Q: The target is a nucleotide modification associated domain-containing protein from Pseudomonadota, possibly one domain of a longer chain, and the binder is a nanobody of 126 residues. Both are numbered sequentially along the chains shown.
Target sequence: MKIVFSRKGFDTGSGGGASPVVDGRPVSLPIPERRGRGIPYGALGLGDAVAAASRGRVTADDPCHLDPMFENGRCAFGQAGAAQAHLANRGVGAGDVFLFFGLFETPGTRERHHRIFGALEVEEVVPLGPAPDAAGQPHGFTRRHPHTEGRWPAANALYLGRGTLARTAPDALRLTRPGGPLCHWRVPDWLREAGLSYHAHPDRWSEPGILRSVSRGQEFVCDAGDRPEARDWLAAMLGRIAAAG
Starting nanobody: QVQLQESGGGLVQAGGSLTLSCAVSGLTVSTNTMGWFRQAPGKEREFVAAIEGNSRYTYYTDSVKGRFTISRDNAKNTVFLQMNSLKPEDTAVYYCAASQVQFRLLLPYVEGYQYWGQGTQVTVSS

The two are predicted to dock like this:
């Protein structure tokens, strides 16, 4: 079983800010759509949030790259280019799990941290290619997925399955250790033994229970194998994500 | 309001059989995940079996595979646990549980279930 830490939402390089926690709920702000096509943020009720997070650079009228998509307990996640090649080369597919994380800002203090905000348990991988059309649109979604339209690198695919957004922001879903720095993550001991892609250097693991995560990159793959402690840890995380608020 | 009520527990000799029933109101068994858990004295509640909503996918803990069968009757909104070849180590309180949103990985975990019955005692004598 593979576990993927998948970076999504606004950051300083994409959107120009952090996603908010609103009334105890993490609200991941999808990045702007570069191609000028996509649902505007205002249509998603996100206009005020993106304007605040970006200091007015992103507005309600701007097109959104709405990915991953979540509807009725289902998730569609698209990936392309070098990041998709990495997932494919690591054999990420059916039975594997994405933990979506992003940059968030604590209300009041405005303290920035990385937090898990959603998950996908993969059932299917659909290759789309560089010029997809409506035939590639996943069944059971009311919206067109961004990766099913426009132009993409040849490595372009959808990951489909069971998924949901977290309805609360518990400490258990926070990656960044209390007091920071931002890229210092609290991680289970078994993750060091299993390893994480792009994190092979021993210096990243020098402090027990802490990973010095890379500041860039989208897809961090762990081959957890059949480790019972990894399965138990993942079940606890998924339970927190699925919990009612 | 969601209510789950177990029945069919009792005393049985080793090698015997019992059928547990779980009558469900407030949610539909055909579209929700239903599970059975058990708790022996001094032990934590453990997974026994689950049946997934909108499919016939079933999952069993290793110690009951081939002996226990989970099933449902959609018309009666009821879930069953057929227990055959019972052993003294099967002695426990058996709980019915339900989940409206379920990752398949959560099927064997209490964290995957939001609604619980009161339990029914099963005692297997040697």
């Amino acid at each position: 079983m593979k576990i993927v830490f998948s970076r999504k939402g606004f950051d300083t390089g994409s959107g120009g800010g952090a996603s908010p926690v609103v009334d105890g709920r993490p609200v991941s702000l999808p990045i702007p759509e570069r191609r000028g096509r996509g649902i505007p943020y205002g249509a998603l009720g996100l206009g005020d949030a993106v304007a605040a997070a970006s200091r007015g650079r992103v507005t309600a009228d701007d097109p959104c790259h709405l990915d991953p998509m979540f509807e009725n307990g289902r998730c569609a996640f698209g990936q392309a280019g070098a990041a998709q090649a990495h997932l494919a080369n690591r054999g990420v597919g059916a039975g594997d799990v994405f933990l979506f994380f992003g940059l968030f800002e604590t209300p009041g203090t405005r303290e920035r941290h990385h937090r898990i905000f959603g998950a996908l348990e993969v059932e299917e991988v659909v290759p789309l290619g560089p010029a997809p059309d409506a035939a590639g649109q996943p069944h059971g979604f009311t919206r067109r997925h961004p990766h099913t339209e426009g132009r993409w690198p040849a490595a372009n695919a959808l990951y489909l399955g069971r998924g949901t957004l977290a309805r609360t922001a518990p400490d258990a879903l926070r990656l960044t250790r209390p007091g920071g720095p931002l890229c210092h993550w609290r991680v289970p001991d078994w993750l060091r033994e299993a390893g994480l892609s792009y994190h092979a250097h021993p210096d990243r693991w020098s402090e027990p229970g802490i990973l010095r995560s890379v500041s860039r990159g989208q897809e961090f793959v762990c081959d957890a194998g059949d480790r019972p402690e990894a399965r138990d840890w993942l079940a606890a995380m998924l339970g927190r994500i699925a919990a009612a608020g | 309001q969601v209510q789950l009520q177990e029945s069919g527990g009792g005393l049985v000799q080793a090698g015997g059989s019992l059928t547990l029933s779980c009558a469900v109101s407030g949610l539909t068994v055909s579209t929700n995940t239903m599970g059975w858990f058990r708790q022996a004295p001094g032990k934590e509640r453990e997974f026994v079996a689950a049946i997934e909503g909108n499919s016939r996918y079933t999952y069993y803990t290793d110690s009951v595979k081939g002996r226990f069968t989970i099933s449902r009757d959609n018309a009666k909104n009821t879930v069953f646990l057929q227990m055959n070849s019972l052993k003294p180590e099967d002695t426990a309180v058996y709980y019915c549980a339900a989940s409206q949103v379920q990752f398949r990985l959560l099927l064997p975990y209490v964290e995957g279930y939001q609604y619980w019955g009161q339990g029914t005692q099963v005692t297997v004598s040697s």
How does the starting design sit?

A: Mostly through its third loop, CDR3. F103 is the most buried residue, packing against the target's A119, E121, R162, G163, T164, L238 and A242. L105 rests on M1, E121 and L238, L106 on A235 and L238, and Y109 on R231, D232 and A235, with a hydrogen bond to D232. The backbones of R104 and L105 both hydrogen-bond to E121. From CDR2, E52 forms a salt bridge with R162. So the site pairs a helix, R231 to A242, with nearby strands. Structures and outcomes here are all computed: they are likely, but they remain a structural model's predictions, unverified by experiment.

Q: Take the CDR3 edit Y109->D first. What happens at the helix?

A: Y109 lies on R231, D232 and A235 and hydrogen-bonds to D232. The candidate is predicted to bind much worse, so the start remains the best design so far. The model finds no placement it trusts. Aspartate gives up the aromatic ring and puts a negative charge near the target's own D232, which probably hurts.

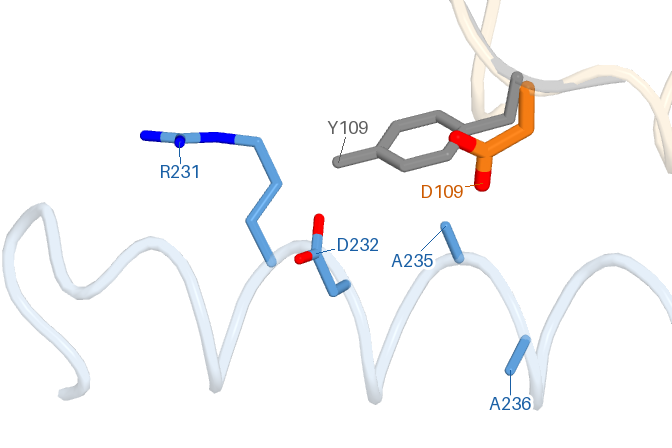
Y109->D on the binder, with the old side chain gray, the new one orange and the target's R231, D232, A235 and A236 blue. Only one of the repeated predictions is pictured each time, with dashes for its possible hydrogen bonds; a bond that most other predictions lack is treated as absent in the text.

Q: And L106->Q, also in CDR3?

A: L106 packs against the target's A235 and L238. With glutamine there, a large predicted loss follows, and the edit is dropped. No reliable pose emerges. A polar side chain is probably a poor match for these two nonpolar neighbors.

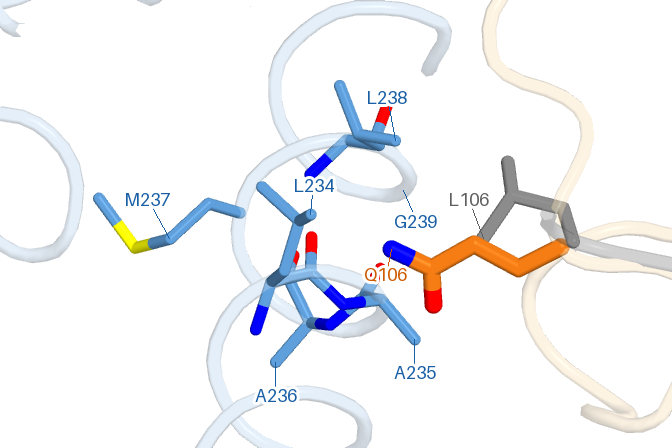
L106->Q on the binder, near the target's L234, A235, L238 and G239.

Q: Next, three edits together: E52->Y + F103->Y + L105->Q.

A: They replace the partner of R162, the deeply packed phenylalanine and the leucine on M1, E121 and L238. This candidate is predicted to bind far more weakly, and the start is kept. The model cannot place it with confidence. Losing the charge opposite R162 may contribute, but the three edits can't be separated.

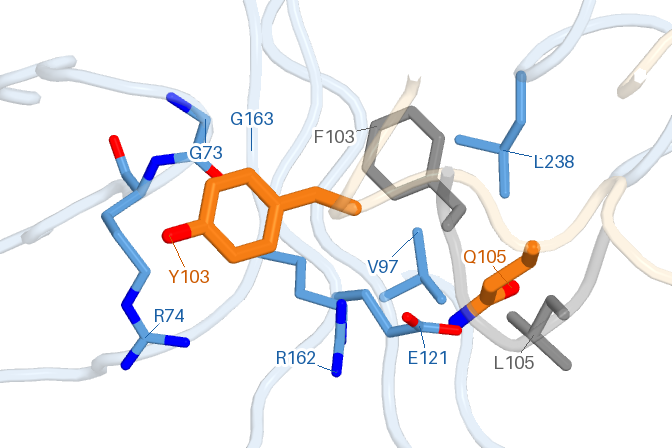
F103->Y and L105->Q on the binder, near the target's E121, R162, G163 and L238.

Q: What if L106 is shortened instead, L106->A?

A: The same contacts with A235 and L238 are at stake. The candidate is predicted to bind worse, though not as drastically as with glutamine, and the start stands. The pose survives, but A106 only grazes A235 and L238, and L105 loses M1. V101 picks up T164 and Q114 picks up A243, without making up the difference. Alanine is nonpolar but probably too small to fill the space.

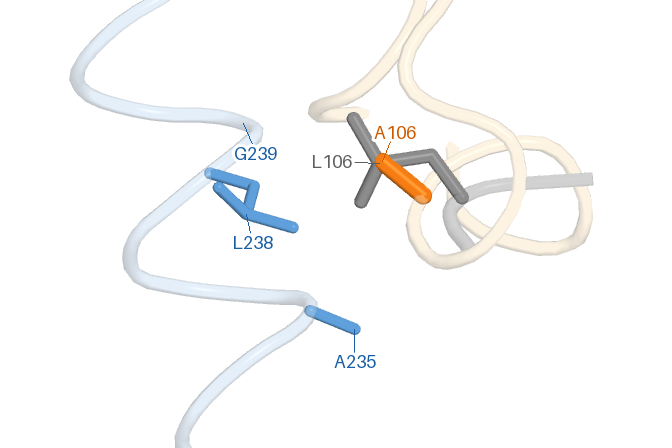
L106->A on the binder, near the target's A235, L238 and G239.

Q: Now V101->S, at the beginning of CDR3.

A: V101 has no lasting contact with the target. The candidate is predicted to bind better, and it becomes the best design so far, so S101 is carried forward. The new serine makes only a faint contact with A242, which does not account for the gain. One possibility is that a small polar residue suits a spot where valine had no nonpolar partner.

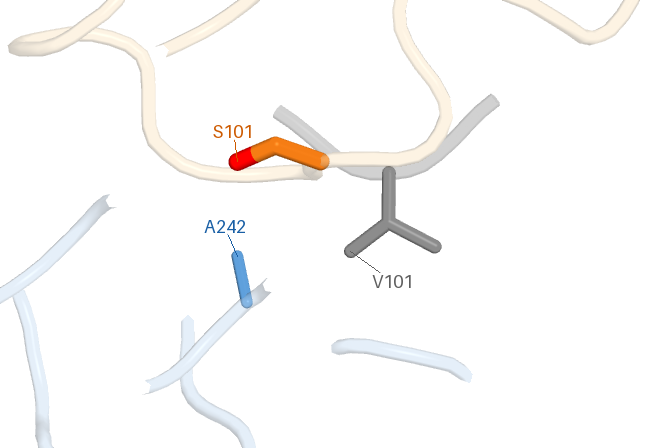
V101->S on the binder, near the target's A242.

Q: From there, S101->N + F103->V + Y109->D.

A: S101 brushes A242, F103 holds its broad patch, and Y109 now touches D232 and A235. The prediction is a large loss, and the design with S101 stays in front. No dependable pose is found. Y109->D already failed alone, so it may be enough to explain this, but the shares of the other two edits are unknown.

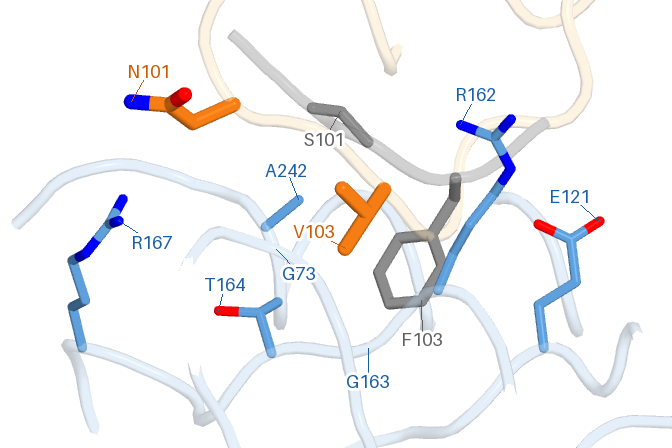
S101->N and F103->V on the binder, near the target's E121, R162, G163, T164 and A242.

Q: Could an aromatic ring replace the leucine: L105->F?

A: L105 packs on M1, E121 and L238, and its backbone bonds to E121. On its own, this edit is predicted to weaken binding greatly, so leucine is kept. The model loses confidence in the pose. The larger ring may not fit with the rest of the loop as it is, though the contacts don't settle that.

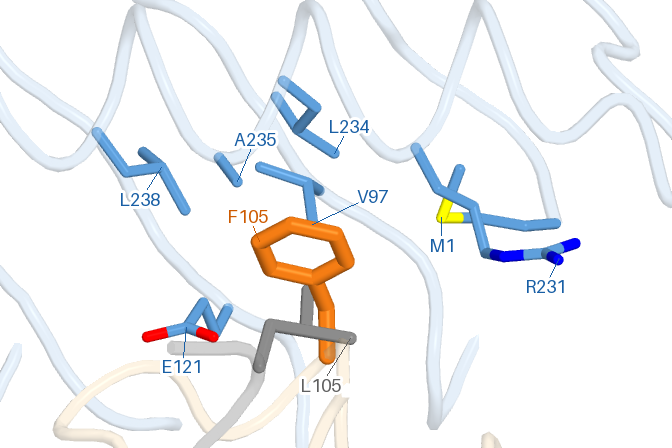
L105->F on the binder, near the target's M1, E121, R231, L234, A235 and L238.

Q: Then F103->G + L106->A + Y109->N?

A: All three residues pack on the target: F103 across strands and helix, L106 on A235 and L238, Y109 on D232 and A235. The candidate is expected to bind much worse, and nothing is carried forward. It has no trustworthy pose. Each edit removes side-chain bulk or an aromatic ring, and the combined loss is a likely cause. Only L106->A has been seen alone, where it did less harm.

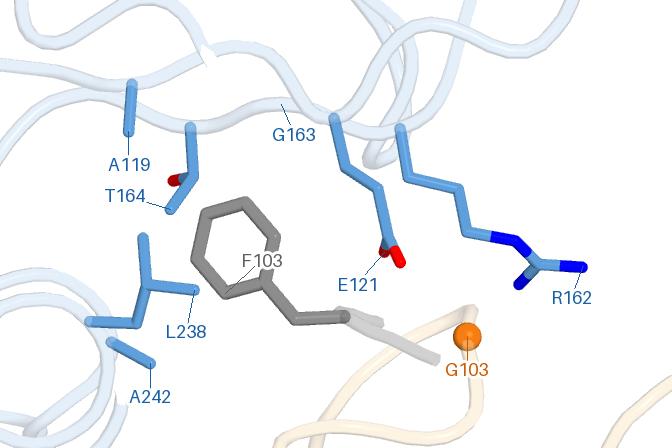
F103->G on the binder, near the target's A119, E121, R162, G163, T164, L238 and A242.

Q: A gentler edit at that position: F103->L.

A: F103 touches seven target residues. Even so, leucine brings a large predicted loss, and phenylalanine stays. Here the pose holds, so the change can be read directly: L103 keeps E121, R162, T164 and L238 but gives up A119, G163 and A242. Y109 also loses D232, while L106 gains G239. Leucine is nonpolar but smaller and has no ring, so it probably covers too little of this patch.

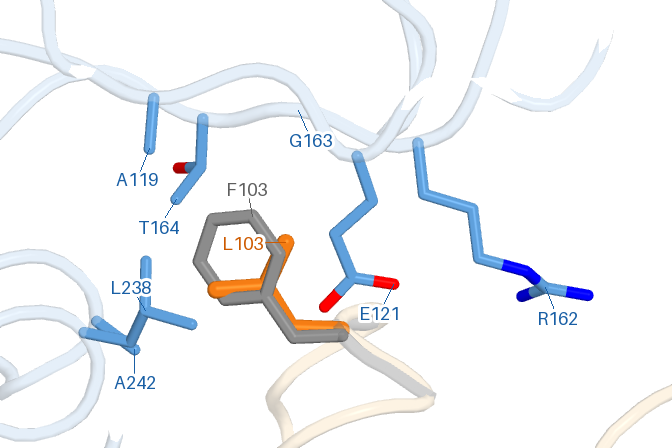
F103->L on the binder, near the target's A119, E121, R162, G163, T164, L238 and A242.

Q: And a polar residue at the neighboring leucine, L105->N?

A: The packing on M1, E121 and L238 is again what is at risk. The candidate is predicted to bind far more weakly, and L105 remains. No pose is convincing. Asparagine is polar and shorter, so it likely packs poorly against M1 and L238.

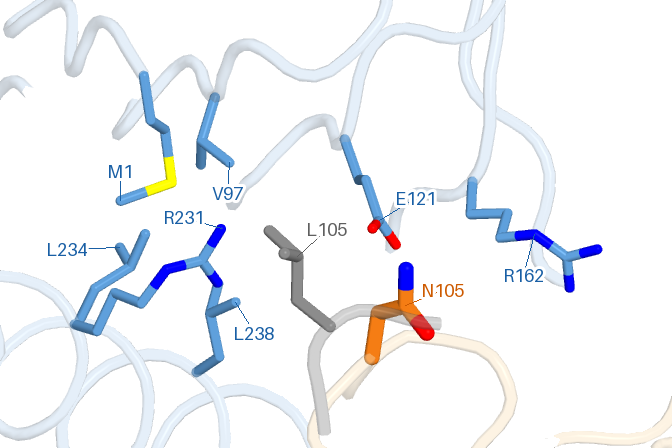
L105->N on the binder, near the target's M1, E121, R231, L234 and L238.

Q: What about F103->T + L105->K + Y109->I?

A: These are three of the loop's main packing residues, touching the strands, M1 and the helix. A steep drop in binding is predicted, and the best design so far is unchanged. The model offers no firm pose. Both aromatic rings are gone and a charge replaces a leucine, any of which could matter; the result can't be divided among them.

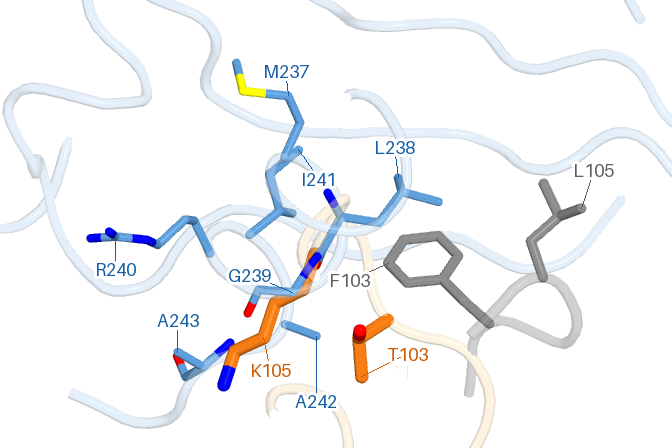
F103->T and L105->K on the binder, near the target's L238, G239, I241 and A242.

Q: S101->F + L106->I + Y109->N?

A: S101 barely meets A242, L106 packs on A235 and L238, and Y109 sits on D232 and A235. This candidate, too, is predicted to bind much worse, and it is set aside. Its placement is uncertain. Losing the ring at 109 is a plausible factor, but isoleucine at 106 and phenylalanine at 101 are never tested alone here.

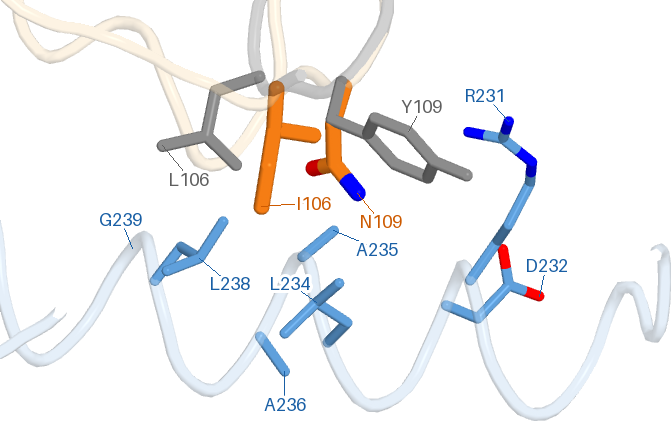
L106->I and Y109->N on the binder, near the target's R231, D232, A235 and L238.

Q: Now Y109->E by itself.

A: Y109 packs on D232 and A235. The outcome is a large predicted loss, and tyrosine is retained. Confidence in the pose disappears, as it did with aspartate. Again a negative side chain replaces an aromatic one beside the acidic D232, so repulsion is a reasonable inference.

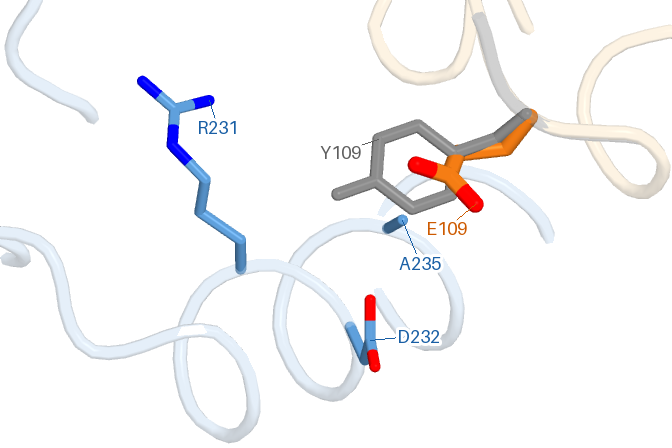
Y109->E on the binder, near the target's R231, D232 and A235.

Q: R104 sits close to R162, another positive charge. Does R104->W help?

A: R104 also packs on R162, and its backbone bonds to E121. Despite the like charges, the candidate is predicted to bind much more weakly, and the arginine stays. The model gives no secure pose. Tryptophan removes a positive charge near the acidic E121, which may matter, but the contacts don't prove it.

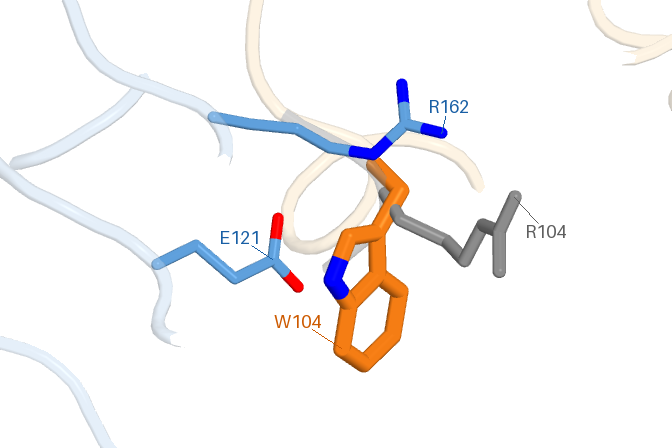
R104->W on the binder, near the target's E121 and R162.

Q: Toward the end of CDR3, E111->V?

A: E111 makes only light contact with A235 and G239. The candidate is predicted to bind more tightly and becomes the best design so far, with V111 joining S101. The valine packs properly on G239. Exchanging a charge for a nonpolar side chain probably suits this uncharged stretch of helix.

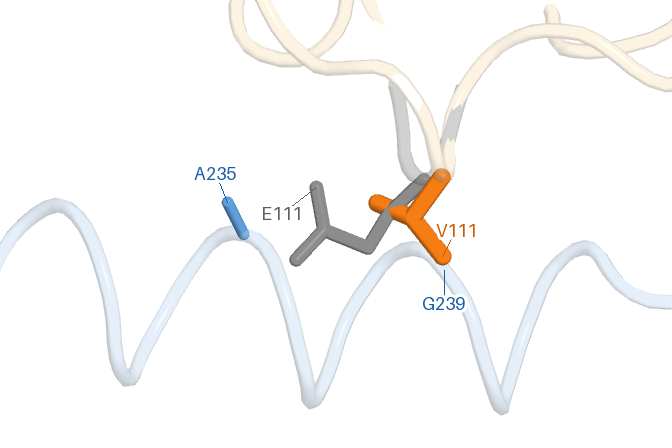
E111->V on the binder, near the target's A235 and G239.

Q: Next, T28->S + Q102->P + L105->F, the first of them in CDR1.

A: T28 has no steady contact. Q102 packs on G73 and its backbone bonds to R162, while L105 has its usual neighbors. Together the edits give a predicted gain, and all three are carried forward. P102 keeps its earlier contacts and adds T164. F105 keeps M1, L238 and the backbone bond to E121, and now reaches R231, L234 and A235; Y109 gives up D232. The wider nonpolar packing probably helps. Yet L105->F failed alone in an earlier background, so its success seems to depend on its company, and no single edit earns the credit. S28 still touches nothing.

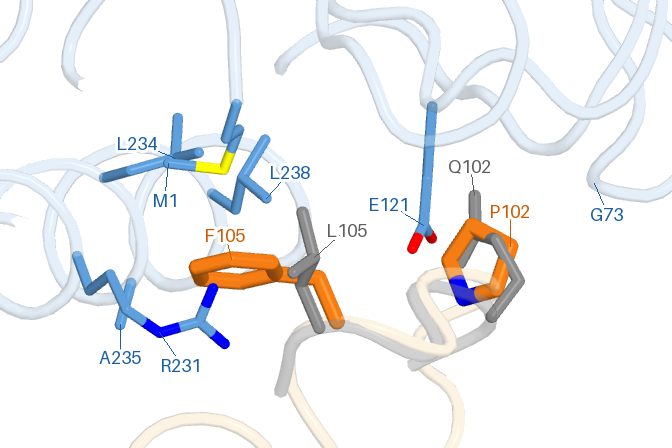
Q102->P and L105->F on the binder, near the target's M1, G73, E121, R231, L234, A235 and L238.

Q: And R104 once more, this time R104->S?

A: Its backbone bond to E121 and its packing on R162 are as before. The candidate is predicted to bind far worse, and R104 is kept. No pose can be relied on. Serine, like tryptophan, lacks the positive charge, and it is also much smaller; either could be part of the reason.

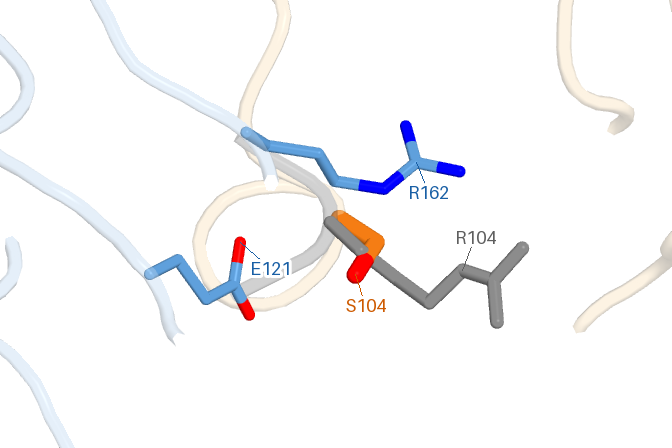
R104->S on the binder, near the target's E121 and R162.

Q: Which design ends up best?

A: The one carrying V101->S, E111->V, T28->S, Q102->P and L105->F. It is predicted to bind much better than the start, in a pose the model is confident about.
Final nanobody: QVQLQESGGGLVQAGGSLTLSCAVSGLSVSTNTMGWFRQAPGKEREFVAAIEGNSRYTYYTDSVKGRFTISRDNAKNTVFLQMNSLKPEDTAVYYCAASQSPFRFLLPYVVGYQYWGQGTQVTVSS

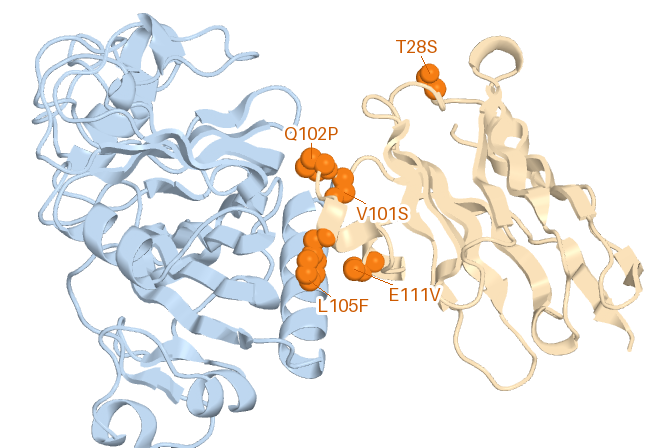
The whole final complex, with the target pale blue, the binder pale orange and the side chains that differ from the start as orange spheres.

Q: So what does this target want from a binder?

A: The predictions favor a mostly nonpolar CDR3 laid between the helix and the strands. Position 103 wants phenylalanine: leucine alone costs a great deal, and tyrosine, valine, glycine and threonine fail in combinations. Position 106 wants a leucine-sized nonpolar side chain, since alanine is too little and glutamine is worse; isoleucine remains unresolved. Position 105 should be nonpolar, with asparagine best avoided. Phenylalanine works there only alongside other changes, so it is worth testing in context.

At 109, keep tyrosine and avoid acidic residues near D232; asparagine and isoleucine appear only in failed combinations. Keep arginine at 104, even with R162 close by, because neither tryptophan nor serine replaces it. E52 pairs its charge with R162 and is best left alone, though it was never tested singly. At the edges, valine at 111 and serine at 101 are favored, while proline at 102 looks promising but unproven by itself.